# Side-chain swaps in a minibinder against rubrerythrin

Target, rubrerythrin from Pseudomonadota: MKPTENLGSFLAHAVVLEDEAAQRYDELAEAMRQHNNPEVTDLFERMAGYSRLHRAEATDLAERYAGGLPALKPWEFNWPGMESPESASMEGSHYLMTAHHALKLALGAERSAQAFYAGVAAAATTDRIRELATEFAEEEADHARQLIDWLERVPPPDPGWDEDLDPPVEVE

Starting binder: QSLVEEAMEQLERAYDSGVSDEELYAISQRLYDELSAHVRDRHDEDVRRLFRILRYLMRQLARPISQ

Backbone model:
């Protein structure tokens, strides 16, 4: 059932996105803690909190207006307007991750979520889905603006960081 | 049957039979690798959808073990 046509399906998609976002921010916060960057660690911990609150809101809306979250199988999800996030590589390099790299990954994920919600809003068949998707897209846009502001304040990585360092790799 | 259809059938069968998370992860990873190696048109909508499903499963099933 498409998220553009069924409120329960839309909210189930939102819950998954926000749960994945919270998990991602927890991972980024841990990477920044190990990088000894307390300010960016705190930012990502707060962002994880926002994602958990948004997940709870989507769940509450489903209970109130959709009869609860539908139990969708993995192939029953339909992600219109969203390309797959490319954040799987974080696991392979998180202990070498700079604040700039972490913020860029977070920004990419927020833009992907924004694109999903904006895509649903554009194709929604009911006013309720359209209004909620628009509101959620605006929240993701606000998160993206916060990350952009932080990116302006951290140094960019050295050119060729992952090519040139030939670091004494602890794992290779 | 197409490569995508066969992969979807294997995935649905494993999921519905209730295999462990570790088994489902391994199946998903194998199907991802097979699709990557053999698909002719990665921009085909059915192929892209299957890649999204497989990445979603691998992400969900590979939740941090550091907990």
């Amino acid at each position: 059932m498409k998220p553009t046509e069924n409120l329960g399906s839309f909210l189930a998609h939102a819950v998954v996105l926000e749960d994945e976002a919270a998990q991602r921010y927890d991972e980024l916060a841990e990477a920044m803690r190990q990088h000894n960057n307390p300010e960016v660690t705190d930012l990502f911990e707060r962002m994880a909190g926002y994602s958990r609150l948004h997940r709870a809101e989507a769940t509450d809306l489903a209970e109130r207006y959709a009869g609860g979250l539908p139990a969708l199988k993995p192939w029953e999800f339909n992600w219109p307007g969203m390309e797959s996030p490319e954040s799987a590589s974080m696991e392979g390099s998180h202990y070498l991750m700079t604040a700039h790299h972490a913020l860029k990954l977070a920004l990419g994920a927020e833009r992907s979520a924004q694109a999903f919600y904006a895509g649903v809003a554009a194709a929604a068949t009911t006013d309720r889905i359209r209004e909620l998707a628009t509101e959620f897209a605006e929240e993701e846009a606000d998160h993206a603006r916060q990350l952009i502001d932080w990116l302006e304040r951290v140094p960019p990585p050295d050119p060729g960081w992952d090519e040139d360092l030939d670091p004494p790799v602890e794992v290779e | 049957q197409s490569l995508v259809e066969e992969a979807m059938e294997q995935l649905e069968r494993a999921y519905d039979s209730g295999v462990s998370d570790e088994e489902l992860y391994a199946i998903s990873q194998r199907l991802y690798d097979e699709l990557s190696a053999h698909v002719r048109d990665r921009h085909d909508e059915d192929v892209r959808r299957l890649f999204r499903i497989l990445r979603y499963l691998m992400r969900q099933l590979a939740r941090p073990i550091s907990q």

All structures and binding effects here are computed predictions, not measurements.

## S2T+R49H

After S2T+R49H, does predicted binding go down?

Result: No, it stays about level, and the starting design remains the baseline. Binder S2, in a loop, has no steady target contact, while R49 in helix 3 hydrogen-bonds to the backbone of target W75. The variant cannot be placed reliably, so its contacts are unknown.

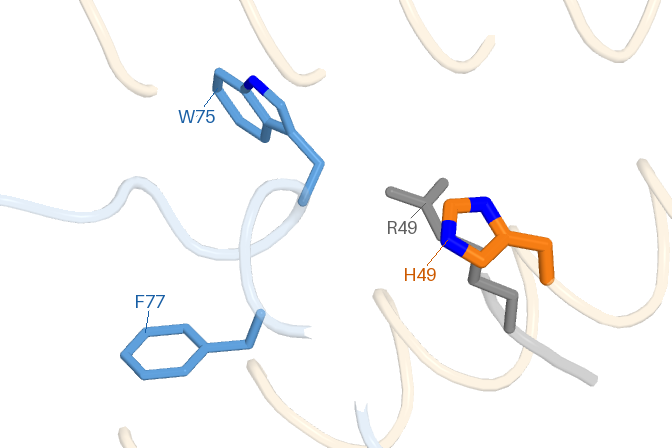
R49H beside target W75 and F77, with the old side chain gray, the new one orange and target residues blue. Throughout, dashed lines are the polar contacts of just the one model drawn; some don't hold up in repeat predictions, and the text doesn't count them.

## E12K

Is binding predicted to be better after E12K, or not?

Result: Better, yes, and E12K enters the baseline. Both side chains at this helix 1 position rest against target W75. Lysine may suit the electron-rich indole ring better because it offers a longer hydrocarbon stem and a positive tip.

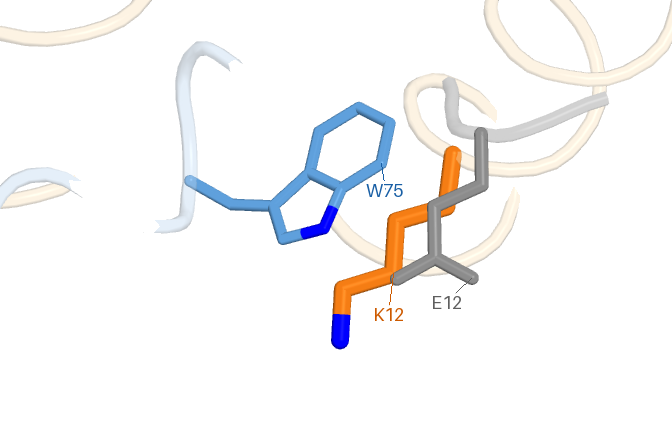
E12K beside target W75.

## K12G+R59Y+Q60H

In what direction, if any, would K12G+R59Y+Q60H move binding?

Result: Sharply downward in the prediction, so the baseline stands. Before the swaps, binder K12 lies against target W75, while in helix 3, R59 forms a salt bridge with target E27 and Q60 grazes target D19. No dependable pose emerges afterward. Losing the lysine's packing and the arginine's charge could both hurt, but the effects cannot be separated.

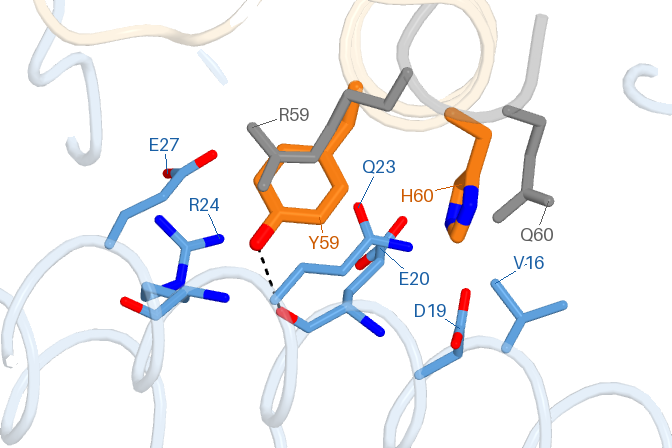
R59Y+Q60H with target V16, D19, E20, Q23, R24 and E27.

## R48L

Suppose we need a binder at least as good as the baseline. Does R48L clear that bar?

Result: Yes, it roughly matches it in predicted binding, though it is not kept. In helix 3, binder R48 only brushes target S84, whereas leucine packs against it. The closer contact brings no evident benefit, and the charge seems dispensable.

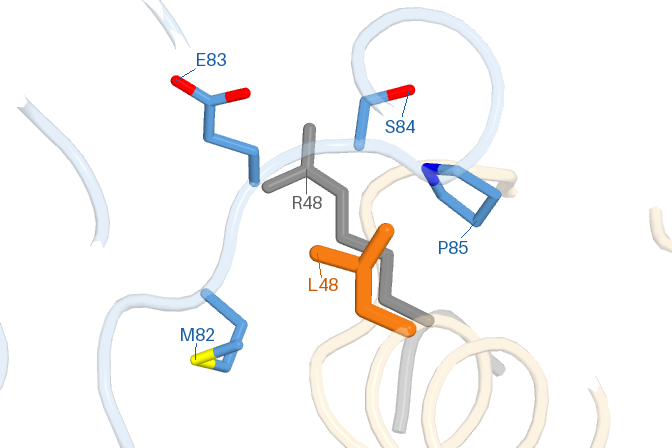
R48L near target M82, E83, S84 and P85.

## H38F+R48K

Would H38F+R48K hurt the binder's grip?

Result: No, binding is expected to hold steady, and the baseline is unchanged. Binder position 38, in helix 2, makes no lasting target contact with either side chain. K48 settles against target S84, as leucine does, while binder R63 loses its packing with target Q23. Position 48 again looks tolerant.

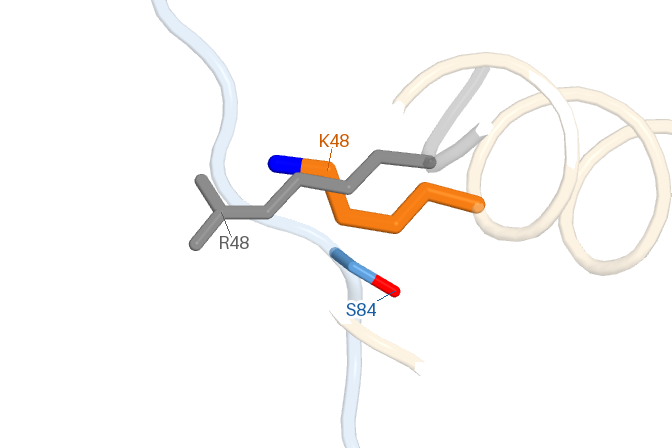
R48K beside target S84.

## K12L

Does predicted binding drop after K12L?

Result: Yes, steeply, so lysine stays. Binder K12 rests on target W75, but the leucine variant has no trustworthy placement. This single swap suggests that hydrophobicity is not enough beside the ring: leucine is branched and lacks lysine's reach and charge.

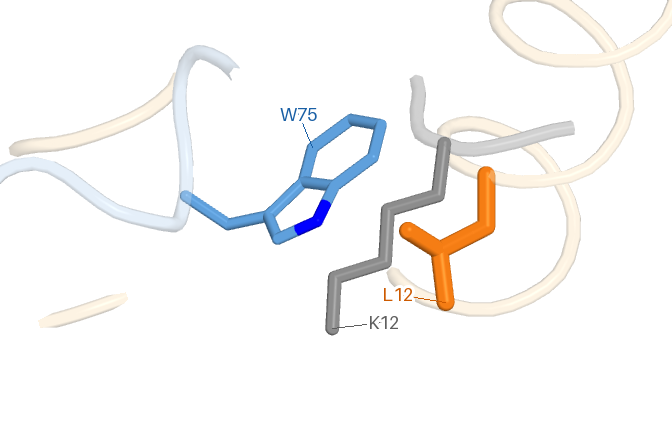
K12L beside target W75.

## K12N+R48M+L57W

Is binding better after K12N+R48M+L57W, or not?

Result: It is predicted to be far worse, and no swap is kept. In the baseline, binder K12 meets target W75, R48 skims target S84, and L57 in helix 3 sits against target P74. The variant's pose is uncertain. Asparagine may be too short or tryptophan too bulky, but neither is tested alone.

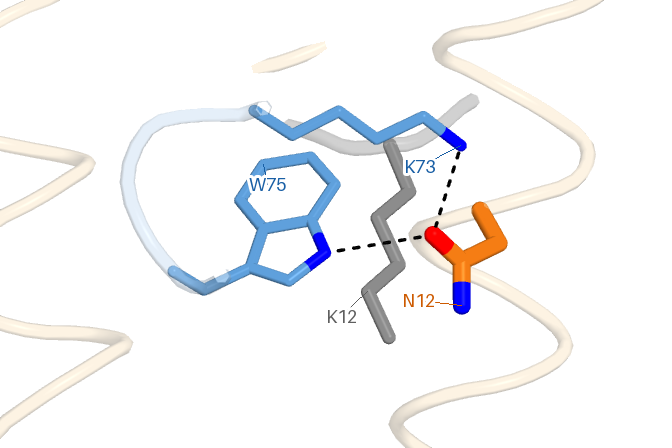
K12N with target K73 and W75.

## R55E

Which way, if any, would R55E move binding?

Result: Upward, by prediction, and R55E joins the baseline. Binder R55, in helix 3, lightly touches target E86, while the glutamate has no consistent partner. Elsewhere, binder R49 gains packing with target N78, and binder R59 with target E20. The benefit may be indirect, since the contacts at position 55 do not explain it.

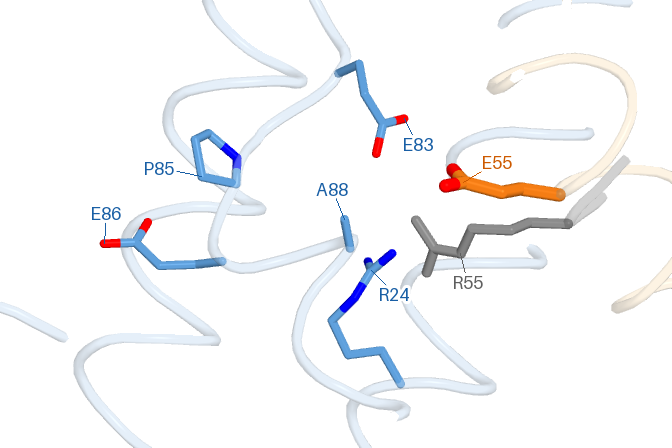
R55E with target R24, E83, P85, E86 and A88.

## E6R+R49H+I53T

Does E6R+R49H+I53T bind at least as well as the baseline?

Result: Yes, it is predicted to surpass it, and all three swaps carry forward. Binder position 6, in helix 1, has no steady target contact before or after. H49 keeps the arginine's hydrogen bond to the backbone of target W75, but loses the one to F77 and the packing with N78. In helix 3, T53 fits against target P74 and W75 as isoleucine does, perhaps because both are beta-branched. Binder R52 trades a salt bridge with target E20 for a hydrogen bond to the backbone of target W79. No single swap can take the credit.

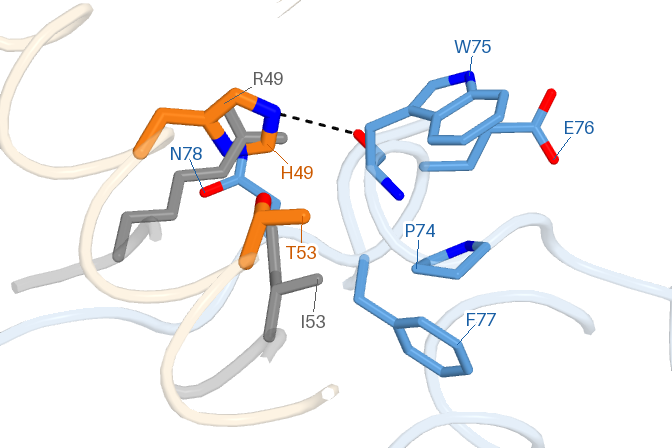
R49H+I53T with target P74, W75, E76, F77 and N78.

## T53N

Would T53N loosen the binder's hold?

Result: Yes, modelled binding weakens greatly, so threonine stays. Asparagine replaces packing against target P74 and W75 with hydrogen bonds to W79 and the backbone of P74 and F77. The binder shifts: its R48 bonds to the backbone of target M82, and its H49 moves from target W75 to W79. Binder D16 loses its salt bridge with target K73, and binder R52 its bond to target W79. The new hydrogen bonds apparently cannot repay the disturbed fit.

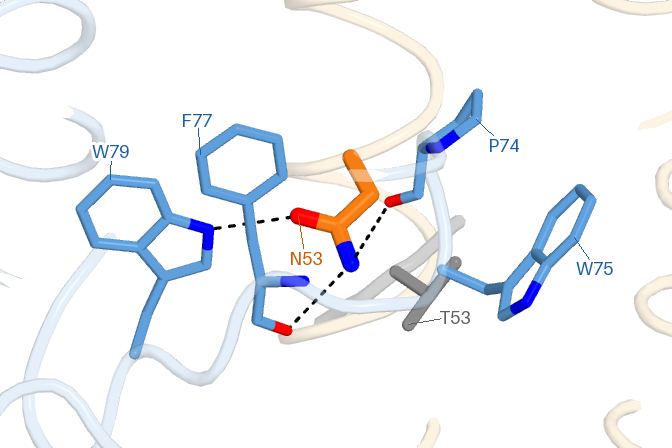
T53N with target P74, W75, F77 and W79.

## R52A+Q67R

After R52A+Q67R, does predicted binding fall?

Result: No, it rises instead, making this the baseline. In helix 3, binder R52 bonds to the backbone of target W79 and lies against W79 and M82; alanine merely grazes W79 and G81. Position 67, at the binder's tail, has no stable contact either way. As the pose shifts, binder H49 gains a bond to the backbone of target F77, and binder R63 loses a salt bridge with target D19. A smaller residue 52 may let the helix seat better, though Q67R could also contribute.

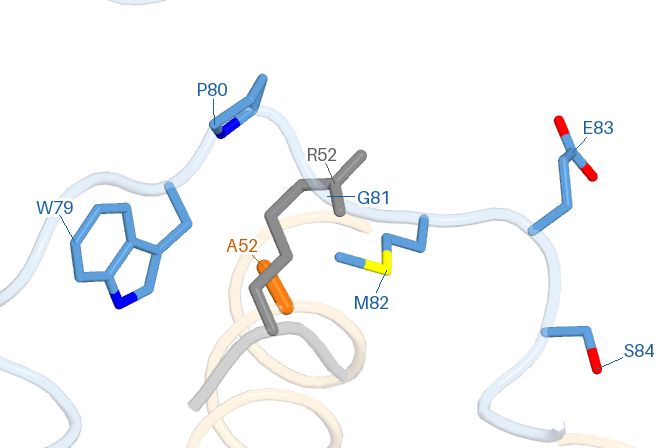
R52A along the target loop from W79 to S84.

## R59Y

Does R59Y make binding better, or not?

Result: It makes predicted binding much worse, and is dropped. Tyrosine gives up the arginine's salt bridge with target E20, instead bonding to that residue's backbone and packing against target E20, Q23 and M90. Binder R63 regains its bridge with target D19, but binder Y56 loses its packing with target W79. Charge pairing seems to matter more here than added packing.

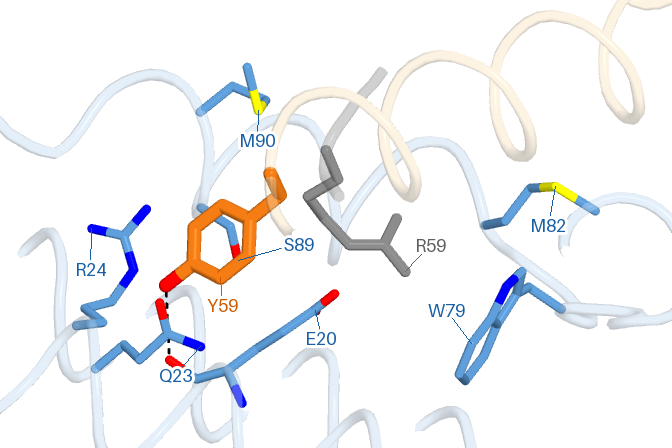
R59Y with target residues including E20, Q23, W79 and M90.

## R59K

In what direction, if any, would R59K push binding?

Result: Downward in the prediction, so arginine stays. Lysine keeps the salt bridge with target E20 and packs against it, yet the binder changes position, with its R63 pairing with target D19. The loss is smaller than with tyrosine. Positive charge probably helps, while arginine's reach and broad guanidinium group may give better geometry.

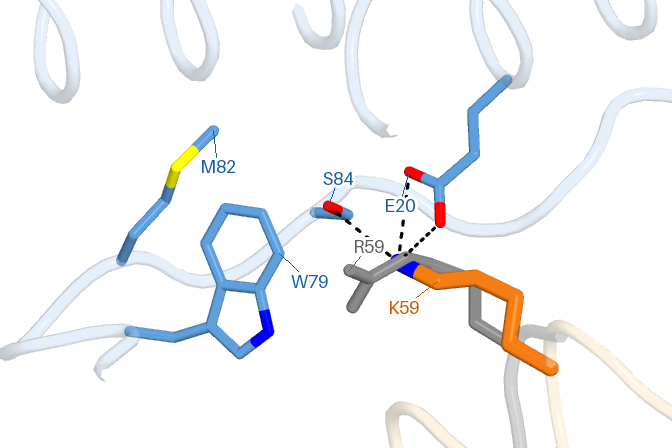
R59K with target E20, W79, M82 and S84.

## R42V

Does R42V meet the bar set by the baseline?

Result: Yes, computed binding is about equal, and the baseline stays. Binder R42 sits in a loop and makes only glancing contact with target E83, which valine loses. Despite their opposite charges, the pair appears to contribute little.

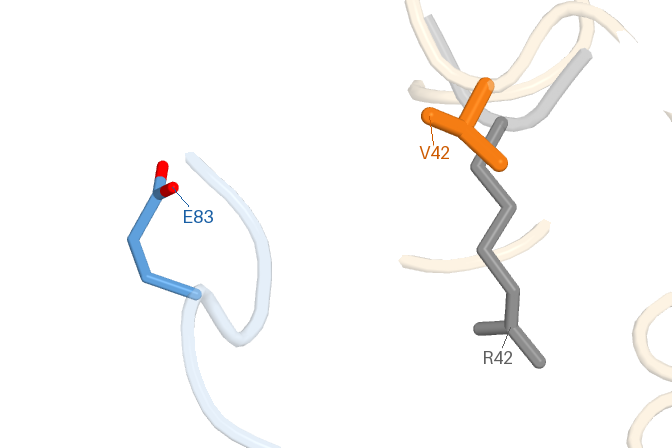
R42V near target E83.

## A7L+K12Q+A52R

Would A7L+K12Q+A52R hurt the binder's grip?

Result: Yes, it is expected to weaken binding, and is set aside. Binder position 7, in helix 1, has no regular target partner in either form. Q12 still lies on target W75, but without a charge. The restored R52 presses against target P80 and G81 and bonds to the backbone of M82, and the pose moves. Lost charge at 12 or added bulk at 52 could be responsible, but neither is isolated.

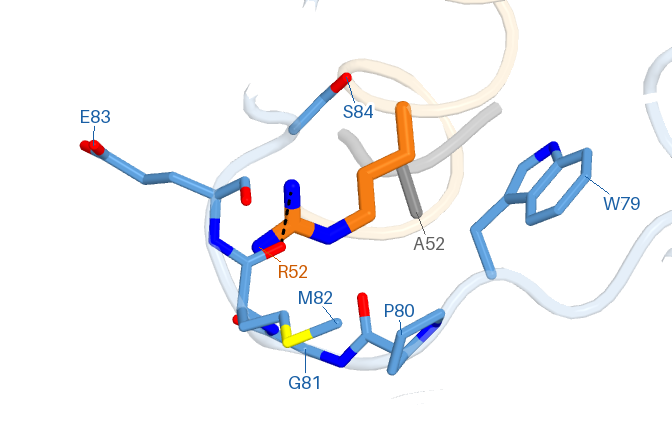
A52R with target residues including P80, G81 and M82.

## M8A+R59M

Does predicted binding decline after M8A+R59M?

Result: Yes, by a wide margin, and the baseline holds. Binder M8, in helix 1, leans on target W75, a contact that alanine loses. M59 cannot form the salt bridge with target E20 and only brushes target A88. In the shifted pose, binder R63 comes close to the likewise positive target R24. Any of these changes could contribute.

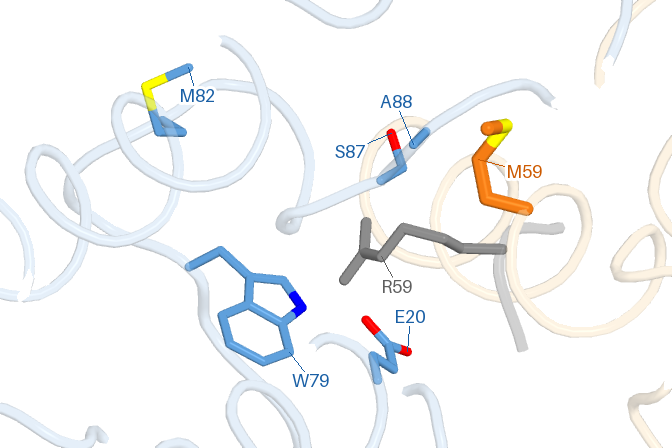
R59M with target E20, W79, M82, S87 and A88.

## T53W

Is binding better after T53W, or not?

Result: It is predicted to be far worse, so threonine remains. Binder T53 nestles against target P74 and W75, while the tryptophan variant finds no reliable pose. A site that accepts isoleucine and threonine probably lacks room for an indole ring.

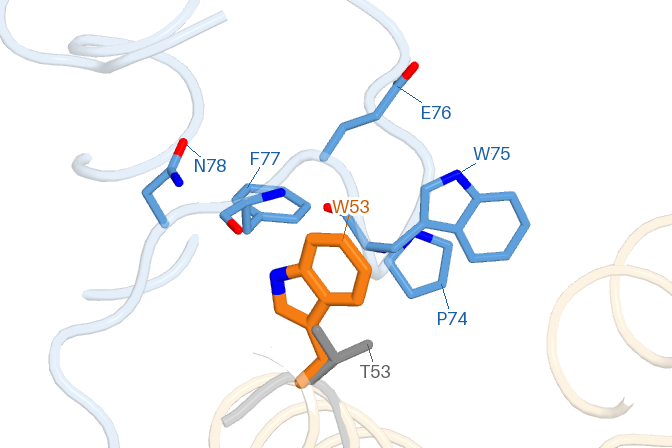
T53W laid onto the baseline's pose, with target P74, W75, E76, F77 and N78.

## What this target wants from a binder

The best design overall carries E6R+E12K+R49H+R52A+I53T+R55E+Q67R. It is predicted to bind far better than the start, and its interface is modelled with confidence.

Final binder: QSLVERAMEQLKRAYDSGVSDEELYAISQRLYDELSAHVRDRHDEDVRHLFATLEYLMRQLARPISR

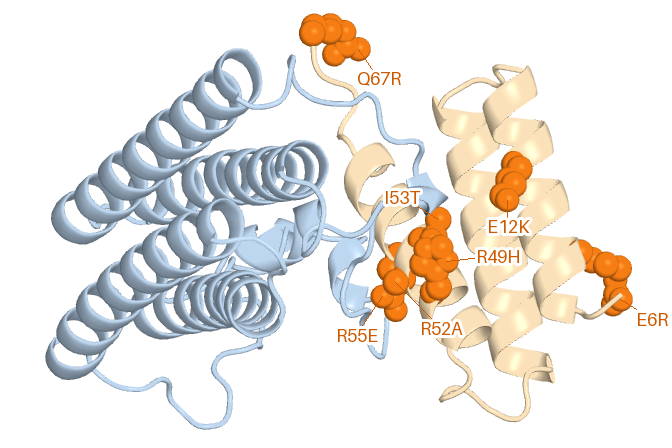
The final complex, with the target pale blue, the binder pale orange and side chains that differ from the start as orange spheres.

The predictions favor a binder that closes around target P74 and W75. From helix 1, binder M8, K12 and Y15 cover W75, while D16 pairs with target K73. From helix 3, binder T53, Y56 and L57 meet P74, and H49 hydrogen-bonds to the backbone of target W75 and F77. Single swaps support a long, positive side chain at 12 and a compact one that packs well at 53. The roles of Y15, D16 and Y56 rest on modelled contacts alone.

Along the target's acidic helix, the predictions favor arginine at binder position 59, paired with target E20. Nearby, binder Q60 and R63 hydrogen-bond to target E20 and Q23 respectively. Glutamate is preferred to arginine at binder position 55, and alanine at 52 looks useful, though it is never tested alone. Positions 38, 42 and 48 tolerate the swaps tried.

The predictions disfavor leucine at 12, asparagine or a bulky ring at 53, and every tested replacement for R59. Extra contacts are no guarantee of stronger predicted binding, especially when they displace existing ones.